Mutations in a nanobody directed at a CBS domain-containing protein

Target, a CBS domain-containing protein from Gammaproteobacteria: MPKSIEVREYMRTPRTVKHSATVSEAAQVIIENRVSGIVVVDDDGQLVGMLSELDCMQAIVSTVYNGGTPGAEKVKDVMTKDVAVNRPSEDIITVAAEMLKHKHRRRPIVDNGKLVGQISCRQLLRAIKDFGG

Starting nanobody, numbered sequentially along the chain: EVQLQASGGGLVQAGGSLRLSCAASRSISPEDWLGWYRQAPGKQRELVASIWGESNTYYPDSVKGRFAISRDNAENTVYLQMNSLKPEDTAVYYCNTDNEYDEEFWGQGTQVTVSS

In silico complex, binder last:
Amino acid sequence: MPKSIEVREYMRTPRTVKHSATVSEAAQVIIENRVSGIVVVDDDGQLVGMLSELDCMQAIVSTVYNGGTPGAEKVKDVMTKDVAVNRPSEDIITVAAEMLKHKHRRRPIVDNGKLVGQISCRQLLRAIKDFGG
Amino acid sequence: EVQLQASGGGLVQAGGSLRLSCAASRSISPEDWLGWYRQAPGKQRELVASIWGESNTYYPDSVKGRFAISRDNAENTVYLQMNSLKPEDTAVYYCNTDNEYDEEFWGQGTQVTVSS
């Protein structure tokens, strides 16, 4: 029997960096957490952007060509500000289809304007495995 | 590895209150997501509260306004205050967290029974 599974059952810790951090600091988080992107938050923990490893590489390459100090760029200046988000009550298969369509590996989860979690491809695979069980 | 210990369950009359505790074997930081789940016999496990950061809380509609999650970082403990309890809140309650490698850790459950 198919079960309806909602995002809130599988959402977990958002992997984040502060908007005031440098690209060098953000790259370290990306490398250490073995992810291709992270959520950007302000000092209050509110979602303000997304930053991918490609965003970091673009910033570094551009800075080198302009004679600057690579890695010193501010996350807030290079991040994607138009962030696709999902809500805790959304169906997990619907969210997976949206992520595939847009090539997103993770989505921030927002409730009432607040960041409350993250859903990643790994969590989606866990949910799909549980469907089969 | 994180060990979680849930406690505070018991038998209570409808309309009553209980406070559950989830103690962790290591420091809990504001960057840790923590959740309380429940599972009644024959039913799917469901999230009833989560907290990330100091104040980024979430509750499904079935318990919103009746349940409150909080954390005490000095004691490495997360609480679930359950008020206005109903018989449909009867379940085993579990706490859960993850680590930087997305490994999930579940506590042993504590039984909550709400009599009509």
């Amino acid at each position: 029997m198919p079960k309806s599974i909602e995002v809130r059952e599988y959402m977990r810790t958002p992997r984040t960096v502060k908007h005031s951090a440098t690209v060098s600091e953000a790259a370290q988080v990306i490398i250490e957490n073995r992810v291709s992107g992270i959520v950007v938050v302000d000092d209050d923990g509110q979602l303000v952007g997304m930053l991918s490893e490609l965003d970091c590489m673009q910033a570094i390459v551009s800075t080198v060509y302009n004679g600057g100090t690579p890695g010193a760029e501010k996350v807030k200046d290079v991040m994607t500000k138009d962030v696709a988000v999902n809500r805790p009550s959304e169906d997990i298969i619907t969210v997976a289809a949206e992520m595939l369509k847009h090539k997103h590996r993770r989505r921030p989860i927002v409730d009432n304007g607040k960041l409350v979690g993250q859903i990643s491809c790994r969590q989606l695979l866990r949910a799909i495995k549980d469907f089969g069980g | 590895e994180v060990q979680l210990q849930a406690s505070g369950g018991g038998l209570v009359q409808a309309g009553g209150s209980l406070r559950l505790s989830c103690a962790a074997s290591r420091s809990i930081s504001p960057e840790d997501w923590l959740g309380w789940y429940r599972q009644a016999p024959g039913k799917q496990r469901e999230l009833v509260a989560s907290i990330w950061g100091e104040s980024n809380t979430y509750y499904p509609d079935s318990v919103k306004g009746r349940f409150a999650i909080s954390r005490d970082n000095a004691e490495n403990t997360v609480y679930l205050q359950m008020n206005s309890l109903k018989p449909e809140d009867t379940a085993v309650y579990y706490c859960n967290t993850d680590n930087e490698y997305d490994e999930e850790f579940w506590g042993q459950g504590t039984q909550v029974t709400v009599s009509s």

All structures and binding outcomes below are computed predictions, not measurements.

(1) Following Glu100→Leu in CDR3, the nanobody was predicted to bind more tightly than the starting design. Both side chains only grazed target Arg15 and Asn33, but neighboring Tyr101 gained packing against target Arg34. The benefit may therefore have come indirectly, through the loop's position. This variant became the working design.

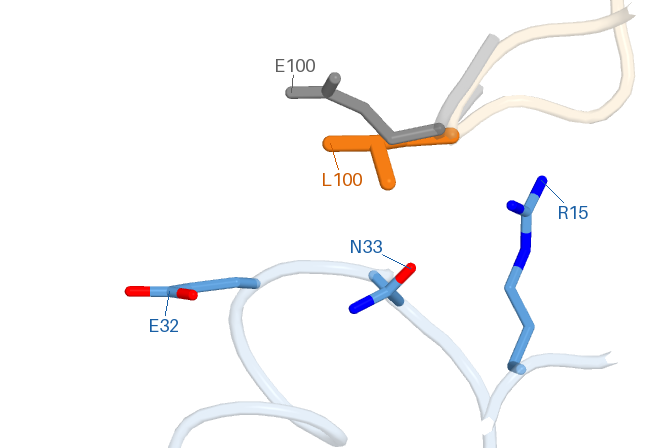
Glu100→Leu near target Arg15, Glu32 and Asn33, with the old side chain gray, the new one orange and target residues blue. In every panel, a dashed line is a polar contact in that particular model; some don't hold up in repeat predictions, and the text doesn't count them.

(2) In the Asn99→Thr, Tyr101→Leu variant, predicted binding was weaker than in the working design. Position 99 lost its backbone hydrogen bond to target Arg15, and position 101 its packing on target Arg34. Although Leu100 now rested against that same Arg15, binder Tyr37 and Asp98 each lost a hydrogen bond to the target backbone. Neither CDR3 mutation was kept.

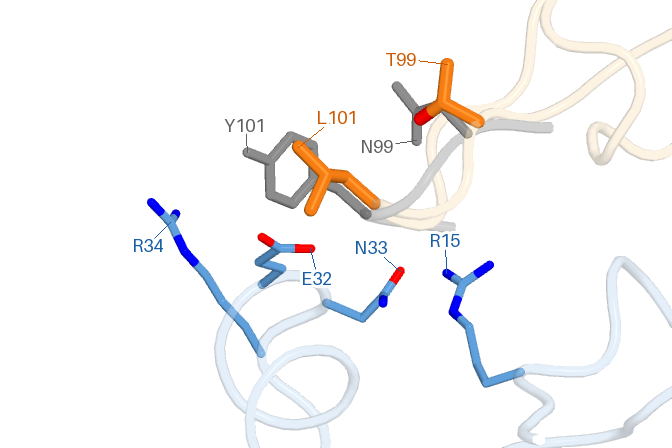
Asn99→Thr and Tyr101→Leu near target Arg15, Glu32, Asn33 and Arg34.

(3) The complex with the Ser29→Pro, Glu104→Asp variant was modeled as tighter than that of the working design. CDR1 position 29 had no stable target contact in either form. The shorter Asp104 in CDR3 kept the salt bridge to target Arg12 but no longer reached target Arg126. Elsewhere, binder Asp32 paired with target Arg15 and Trp52 engaged the target's Leu115–Val116 strand more closely, while Trp33, Tyr37 and Asn56 lost hydrogen bonds. These mixed changes did not clearly explain the gain. Both mutations were carried forward.

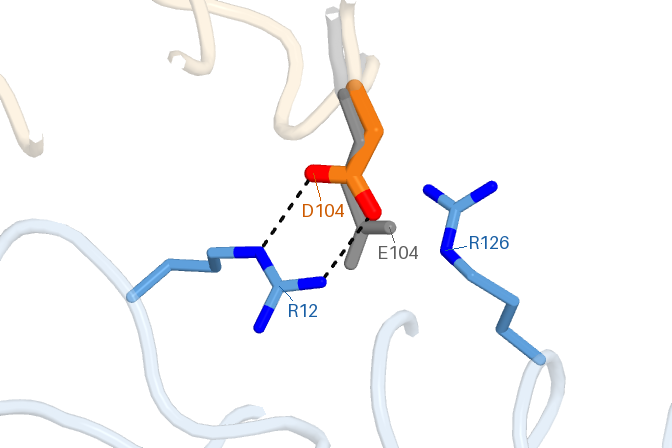
Glu104→Asp near target Arg12 and Arg126.

(4) Following Thr57→Ile and Tyr58→His in CDR2, predicted binding was far weaker, and no reliable complex could be modeled. Thr57 had made only marginal contact. Tyr58 had hydrogen-bonded to target Arg8 and packed against Arg8, Met11, Pro88, Asp111 and Val116, a patch that the smaller histidine might fill poorly. Its role was not isolated, and both mutations were dropped.

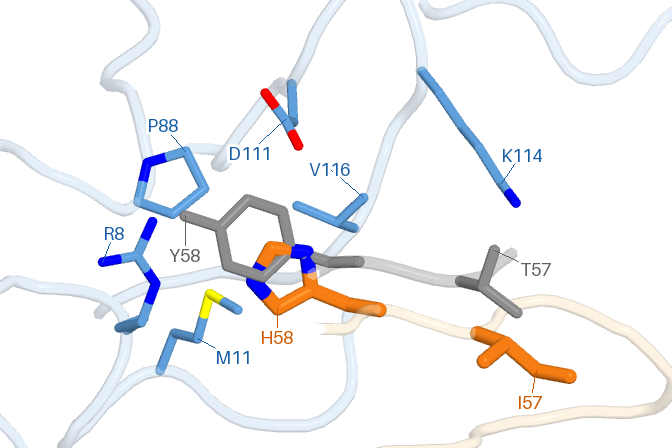
Thr57→Ile and Tyr58→His near target Arg8, Met11, Pro88, Asp111, Lys114 and Val116.

(5) In the Trp52→Met, Asp102→Glu variant, predicted binding was much weaker, with no dependable placement on the target. Trp52 in CDR2 had covered target Pro14, Thr16, Leu115 and Val116 and hydrogen-bonded to the Leu115 backbone. Methionine offers neither the broad ring nor its NH donor, making it the likelier cause, since Asp102 in CDR3 had bonded to target Arg126 only through its backbone. The working design was unchanged.

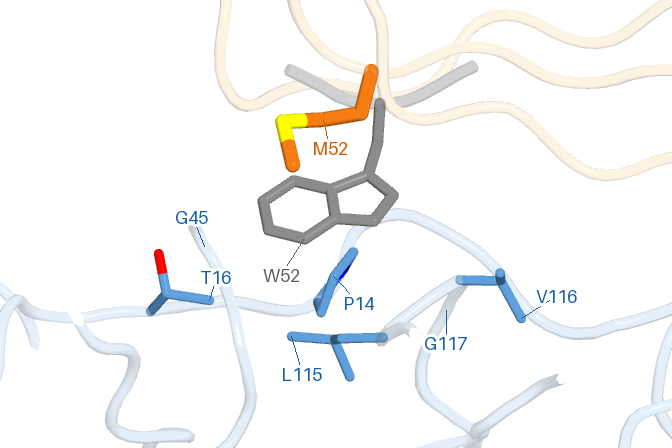
Trp52→Met, overlaid on the earlier design's pose, near target Pro14, Thr16, Leu115 and Val116.

(6) The complex with the Thr57→Asn, Glu103→Ser variant was predicted to be far weaker. Asn57 nevertheless gained backbone and side-chain hydrogen bonds to target Lys114, and CDR3 position 103 remained at the fringe of target Arg126. Binder Asn99 lost its backbone bond to target Arg15, and a negative charge was removed near an arginine-rich surface, but the contacts did not account for so large a drop. The variant was discarded.

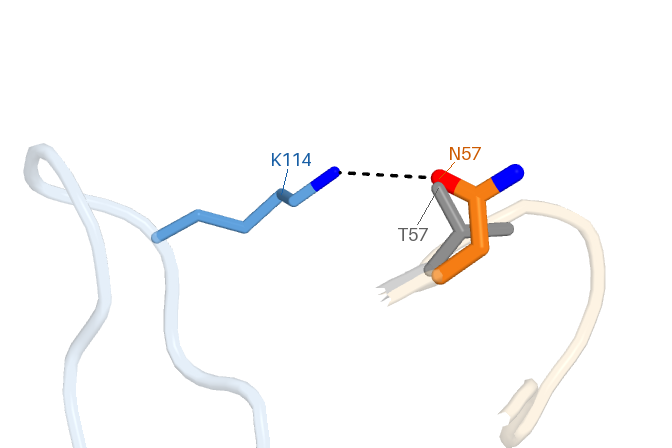
Thr57→Asn near target Lys114.

(7) Following Tyr101→Asn, the nanobody was expected to bind about as tightly as the working design. The ring's packing against target Arg34 gave way to a glancing contact with target Arg122, suggesting that this packing contributed little at this stage. Tyr101 was retained.

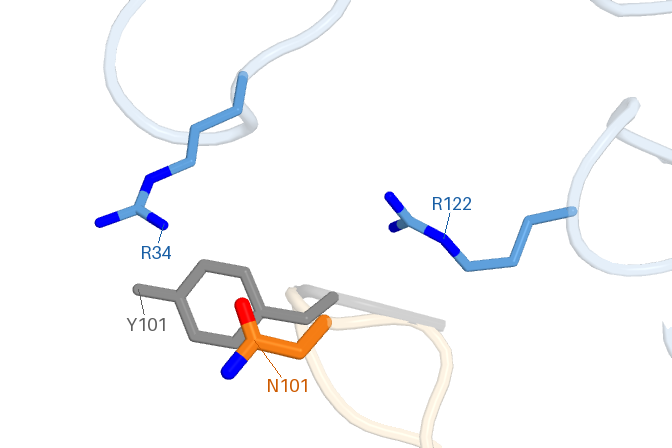
Tyr101→Asn near target Arg34 and Arg122.

(8) In the Asp104→Val variant, predicted binding was weaker. Valine packed against target Arg126 but could not form the salt bridge to target Arg12. Binder Asp32 and Asp98 also lost their salt bridges to target Arg15, and Asp98 its bond to the target Thr13 backbone. A small hydrophobic side chain apparently could not make up for this disrupted polar network, and Asp104 stayed.

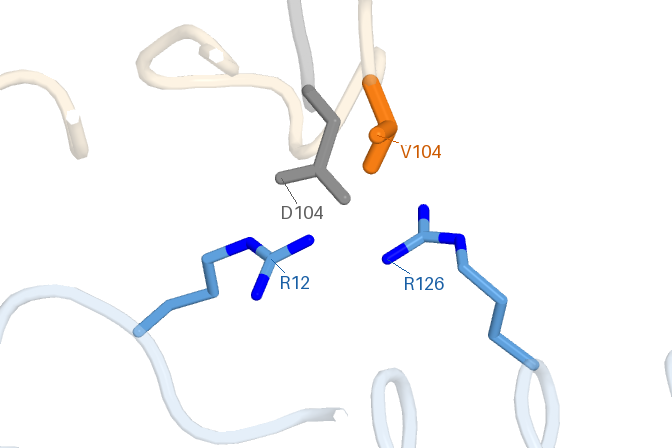
Asp104→Val near target Arg12 and Arg126.

(9) The complex with the Trp52→Met, Asp98→Gly variant was predicted to be far weaker and could not be modeled with confidence. Glycine removed a CDR3 side chain that had contacted target Arg12, Thr13 and Arg15. However, Trp52→Met had now accompanied the same result with different partners, which pointed toward the lost tryptophan without proving it responsible. Neither mutation was adopted.

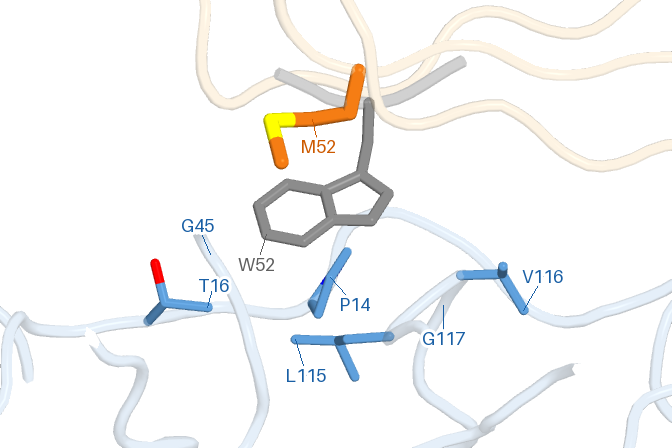
Trp52→Met, overlaid on the earlier design's pose, near target Pro14, Thr16, Leu115 and Val116.

(10) Following Glu54→Pro and Asp98→Ala, predicted binding was tighter. CDR2 position 54 stayed clear of the target. Ala98 kept the packing on target Arg12 but gave up the hydrogen bonds to Thr13 and the salt bridge to Arg15, which binder Asp32 also lost. Target Thr13 instead met the backbone of binder Glu31, and its packing partner changed from Trp33 to Trp52. Trp52 also left target Thr16 and bonded to the target Val116 backbone. The smaller residue may have allowed this resettling, or proline may have stiffened CDR2. Both entered the working design.

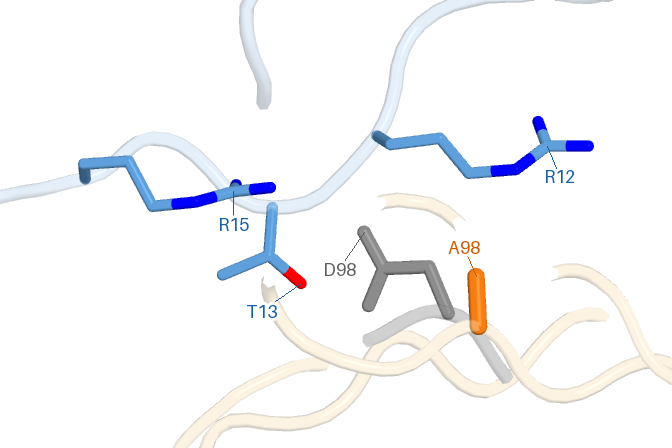
Asp98→Ala near target Arg12, Thr13 and Arg15.

(11) In the Leu100→His, Asp102→Trp variant, predicted binding was about as strong as in the working design. His100 kept the backbone bond to target Arg15 but lost leucine's packing on Thr13 and Arg15. Trp102 traded polar contacts with target Arg15, Gln123 and Arg126 for packing on Arg12, Arg15 and Val35 and a bond to the Thr13 backbone. Gains and losses seemed to cancel, and the variant was not taken up.

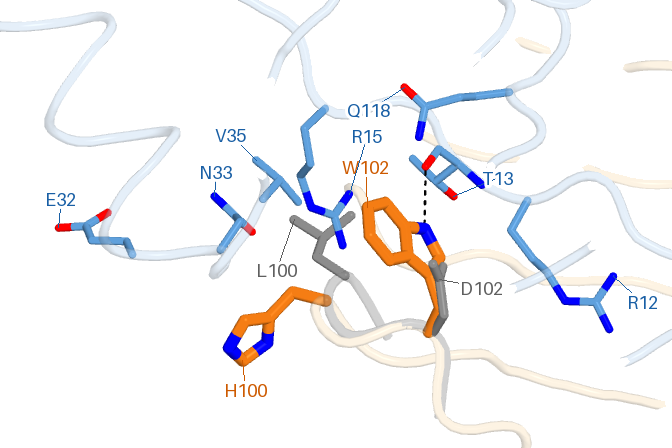
Leu100→His and Asp102→Trp near target Arg12, Thr13, Arg15 and Val35.

(12) The complex with the Tyr58→Leu, Leu100→Met variant was modeled as much weaker. Leu58 still touched target Pro88 and Asp111 but lost Arg8, Met11 and Val116. Met100 moved from target Thr13 and Arg15 to Glu32 and Asn33. Binder Trp52 also lost its packing on target Leu115, and Lys64 its salt bridge to target Asp111. As in variant 4, tyrosine's reach and hydroxyl were probably missed, though the change was again paired. Both mutations were rejected.

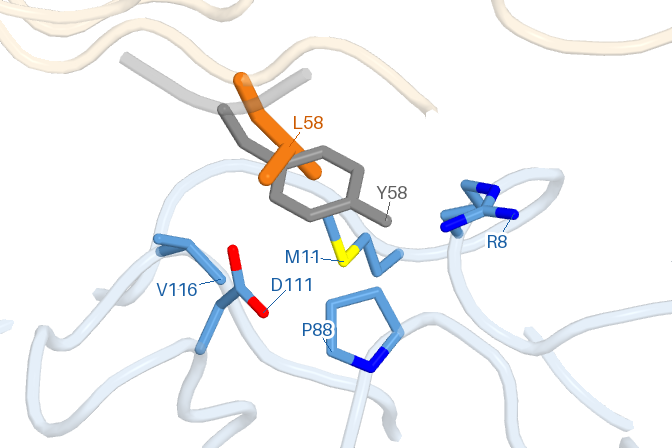
Tyr58→Leu near target Arg8, Met11, Pro88, Asp111 and Val116.

(13) Following Trp33→Tyr and Tyr101→Asn, predicted binding was weaker. In CDR1, Tyr33 preserved the contacts with target Arg12 and Thr13 but not Met11. Asn101 lost the hydrogen bond to the target Glu32 backbone and the packing on target Asn33. Its neutrality in variant 7 cast suspicion on position 33, although Tyr101 had since changed partners. The working design stood.

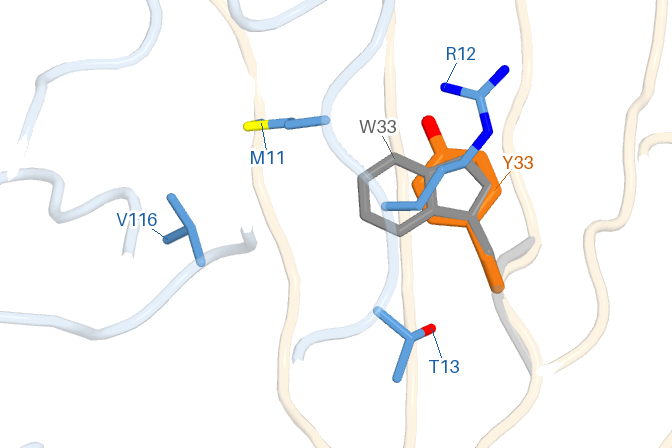
Trp33→Tyr near target Met11, Arg12, Thr13 and Val116.

(14) In the Leu100→Gln, Asp104→Trp variant, predicted binding was essentially unchanged. Gln100 left target Thr13 and Arg15 to hydrogen-bond with Glu32 and Asn33. Trp104 replaced salt bridges to target Arg12 and Arg126 with packing against both and against Tyr10, while binder Asp32, Ser55 and Asn96 gained polar contacts. Unlike valine, a large aromatic ring can lie along arginine side chains, which may have offset the lost charge. Neither mutation was carried forward.

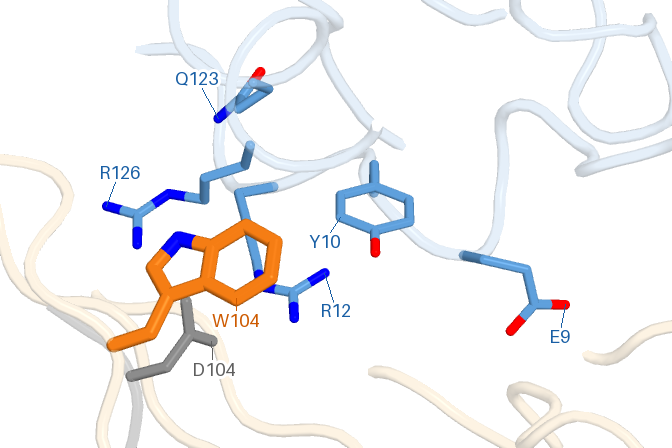
Asp104→Trp near target Tyr10, Arg12 and Arg126.

(15) The complex with the Trp33→Phe, Tyr101→Phe variant was predicted to be weaker. Phe33, like Tyr33, held target Arg12 and Thr13 but fell short of Met11. Phe101 still packed on target Asn33 but lacked the hydroxyl to bond with the Glu32 backbone. Both losses recurred from variant 13, so either could have mattered. The variant was set aside.

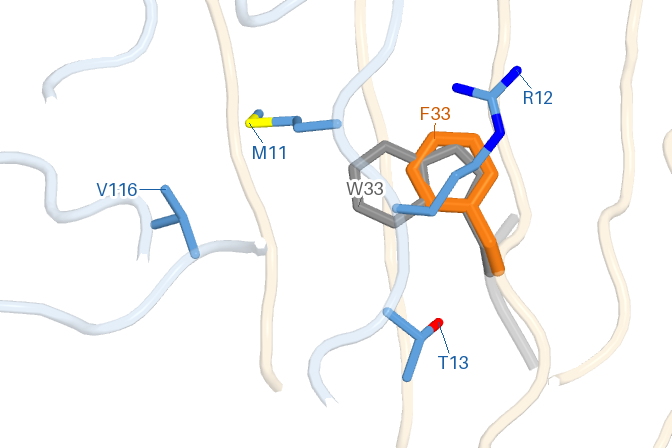
Trp33→Phe near target Met11, Arg12, Thr13 and Val116.

(16) Following Asn56→Trp in CDR2, predicted binding was far weaker, and no credible docking emerged. Asn56 had only brushed target Leu115, so lost contacts did not explain the result. The bulky ring may have crowded the target strand or distorted the loop. Asn56 was kept.

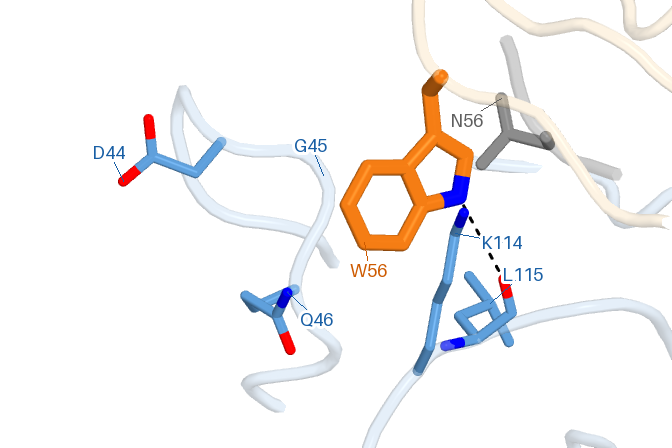
Asn56→Trp near target Asp44, Gly45, Gln46, Lys114 and Leu115.

The best design was variant 10, carrying Ser29→Pro, Glu54→Pro, Asp98→Ala, Glu100→Leu and Glu104→Asp. It had a confidently modeled interface and was predicted to bind far more tightly than the starting nanobody.

Final sequence: EVQLQASGGGLVQAGGSLRLSCAASRSIPPEDWLGWYRQAPGKQRELVASIWGPSNTYYPDSVKGRFAISRDNAENTVYLQMNSLKPEDTAVYYCNTANLYDEDFWGQGTQVTVSS

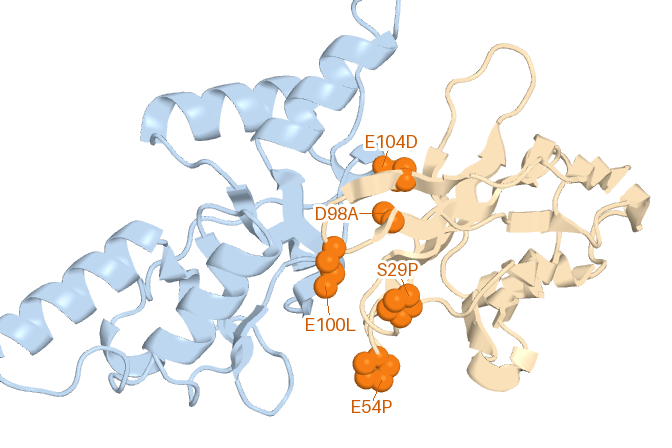
The final complex, with the target pale blue, the binder pale orange and side chains that differ from the start as orange spheres.

Overall, the predictions favored large aromatic side chains at the center of the interface: binder Trp33 on target Met11 and Arg12, Trp52 across target Pro14, Leu115 and Val116, and Tyr58 between target Arg8 and Val116. Every variant that shrank one of these scored lower, although each also carried another mutation.

Against the target's Arg12, Arg15 and Arg126, the predictions favored a CDR3 with alanine at 98, leucine at 100 and aspartate at 102 and 104. Tryptophan was tolerated at 102 or 104 in paired mutations, and Tyr101 supplied a hydroxyl for the target Glu32 backbone. Prolines at 29 and 54, away from the contact surface, accompanied predicted gains. The clearest changes to avoid were valine at 104 and tryptophan at 56, and replacing Thr57 also coincided with large predicted losses.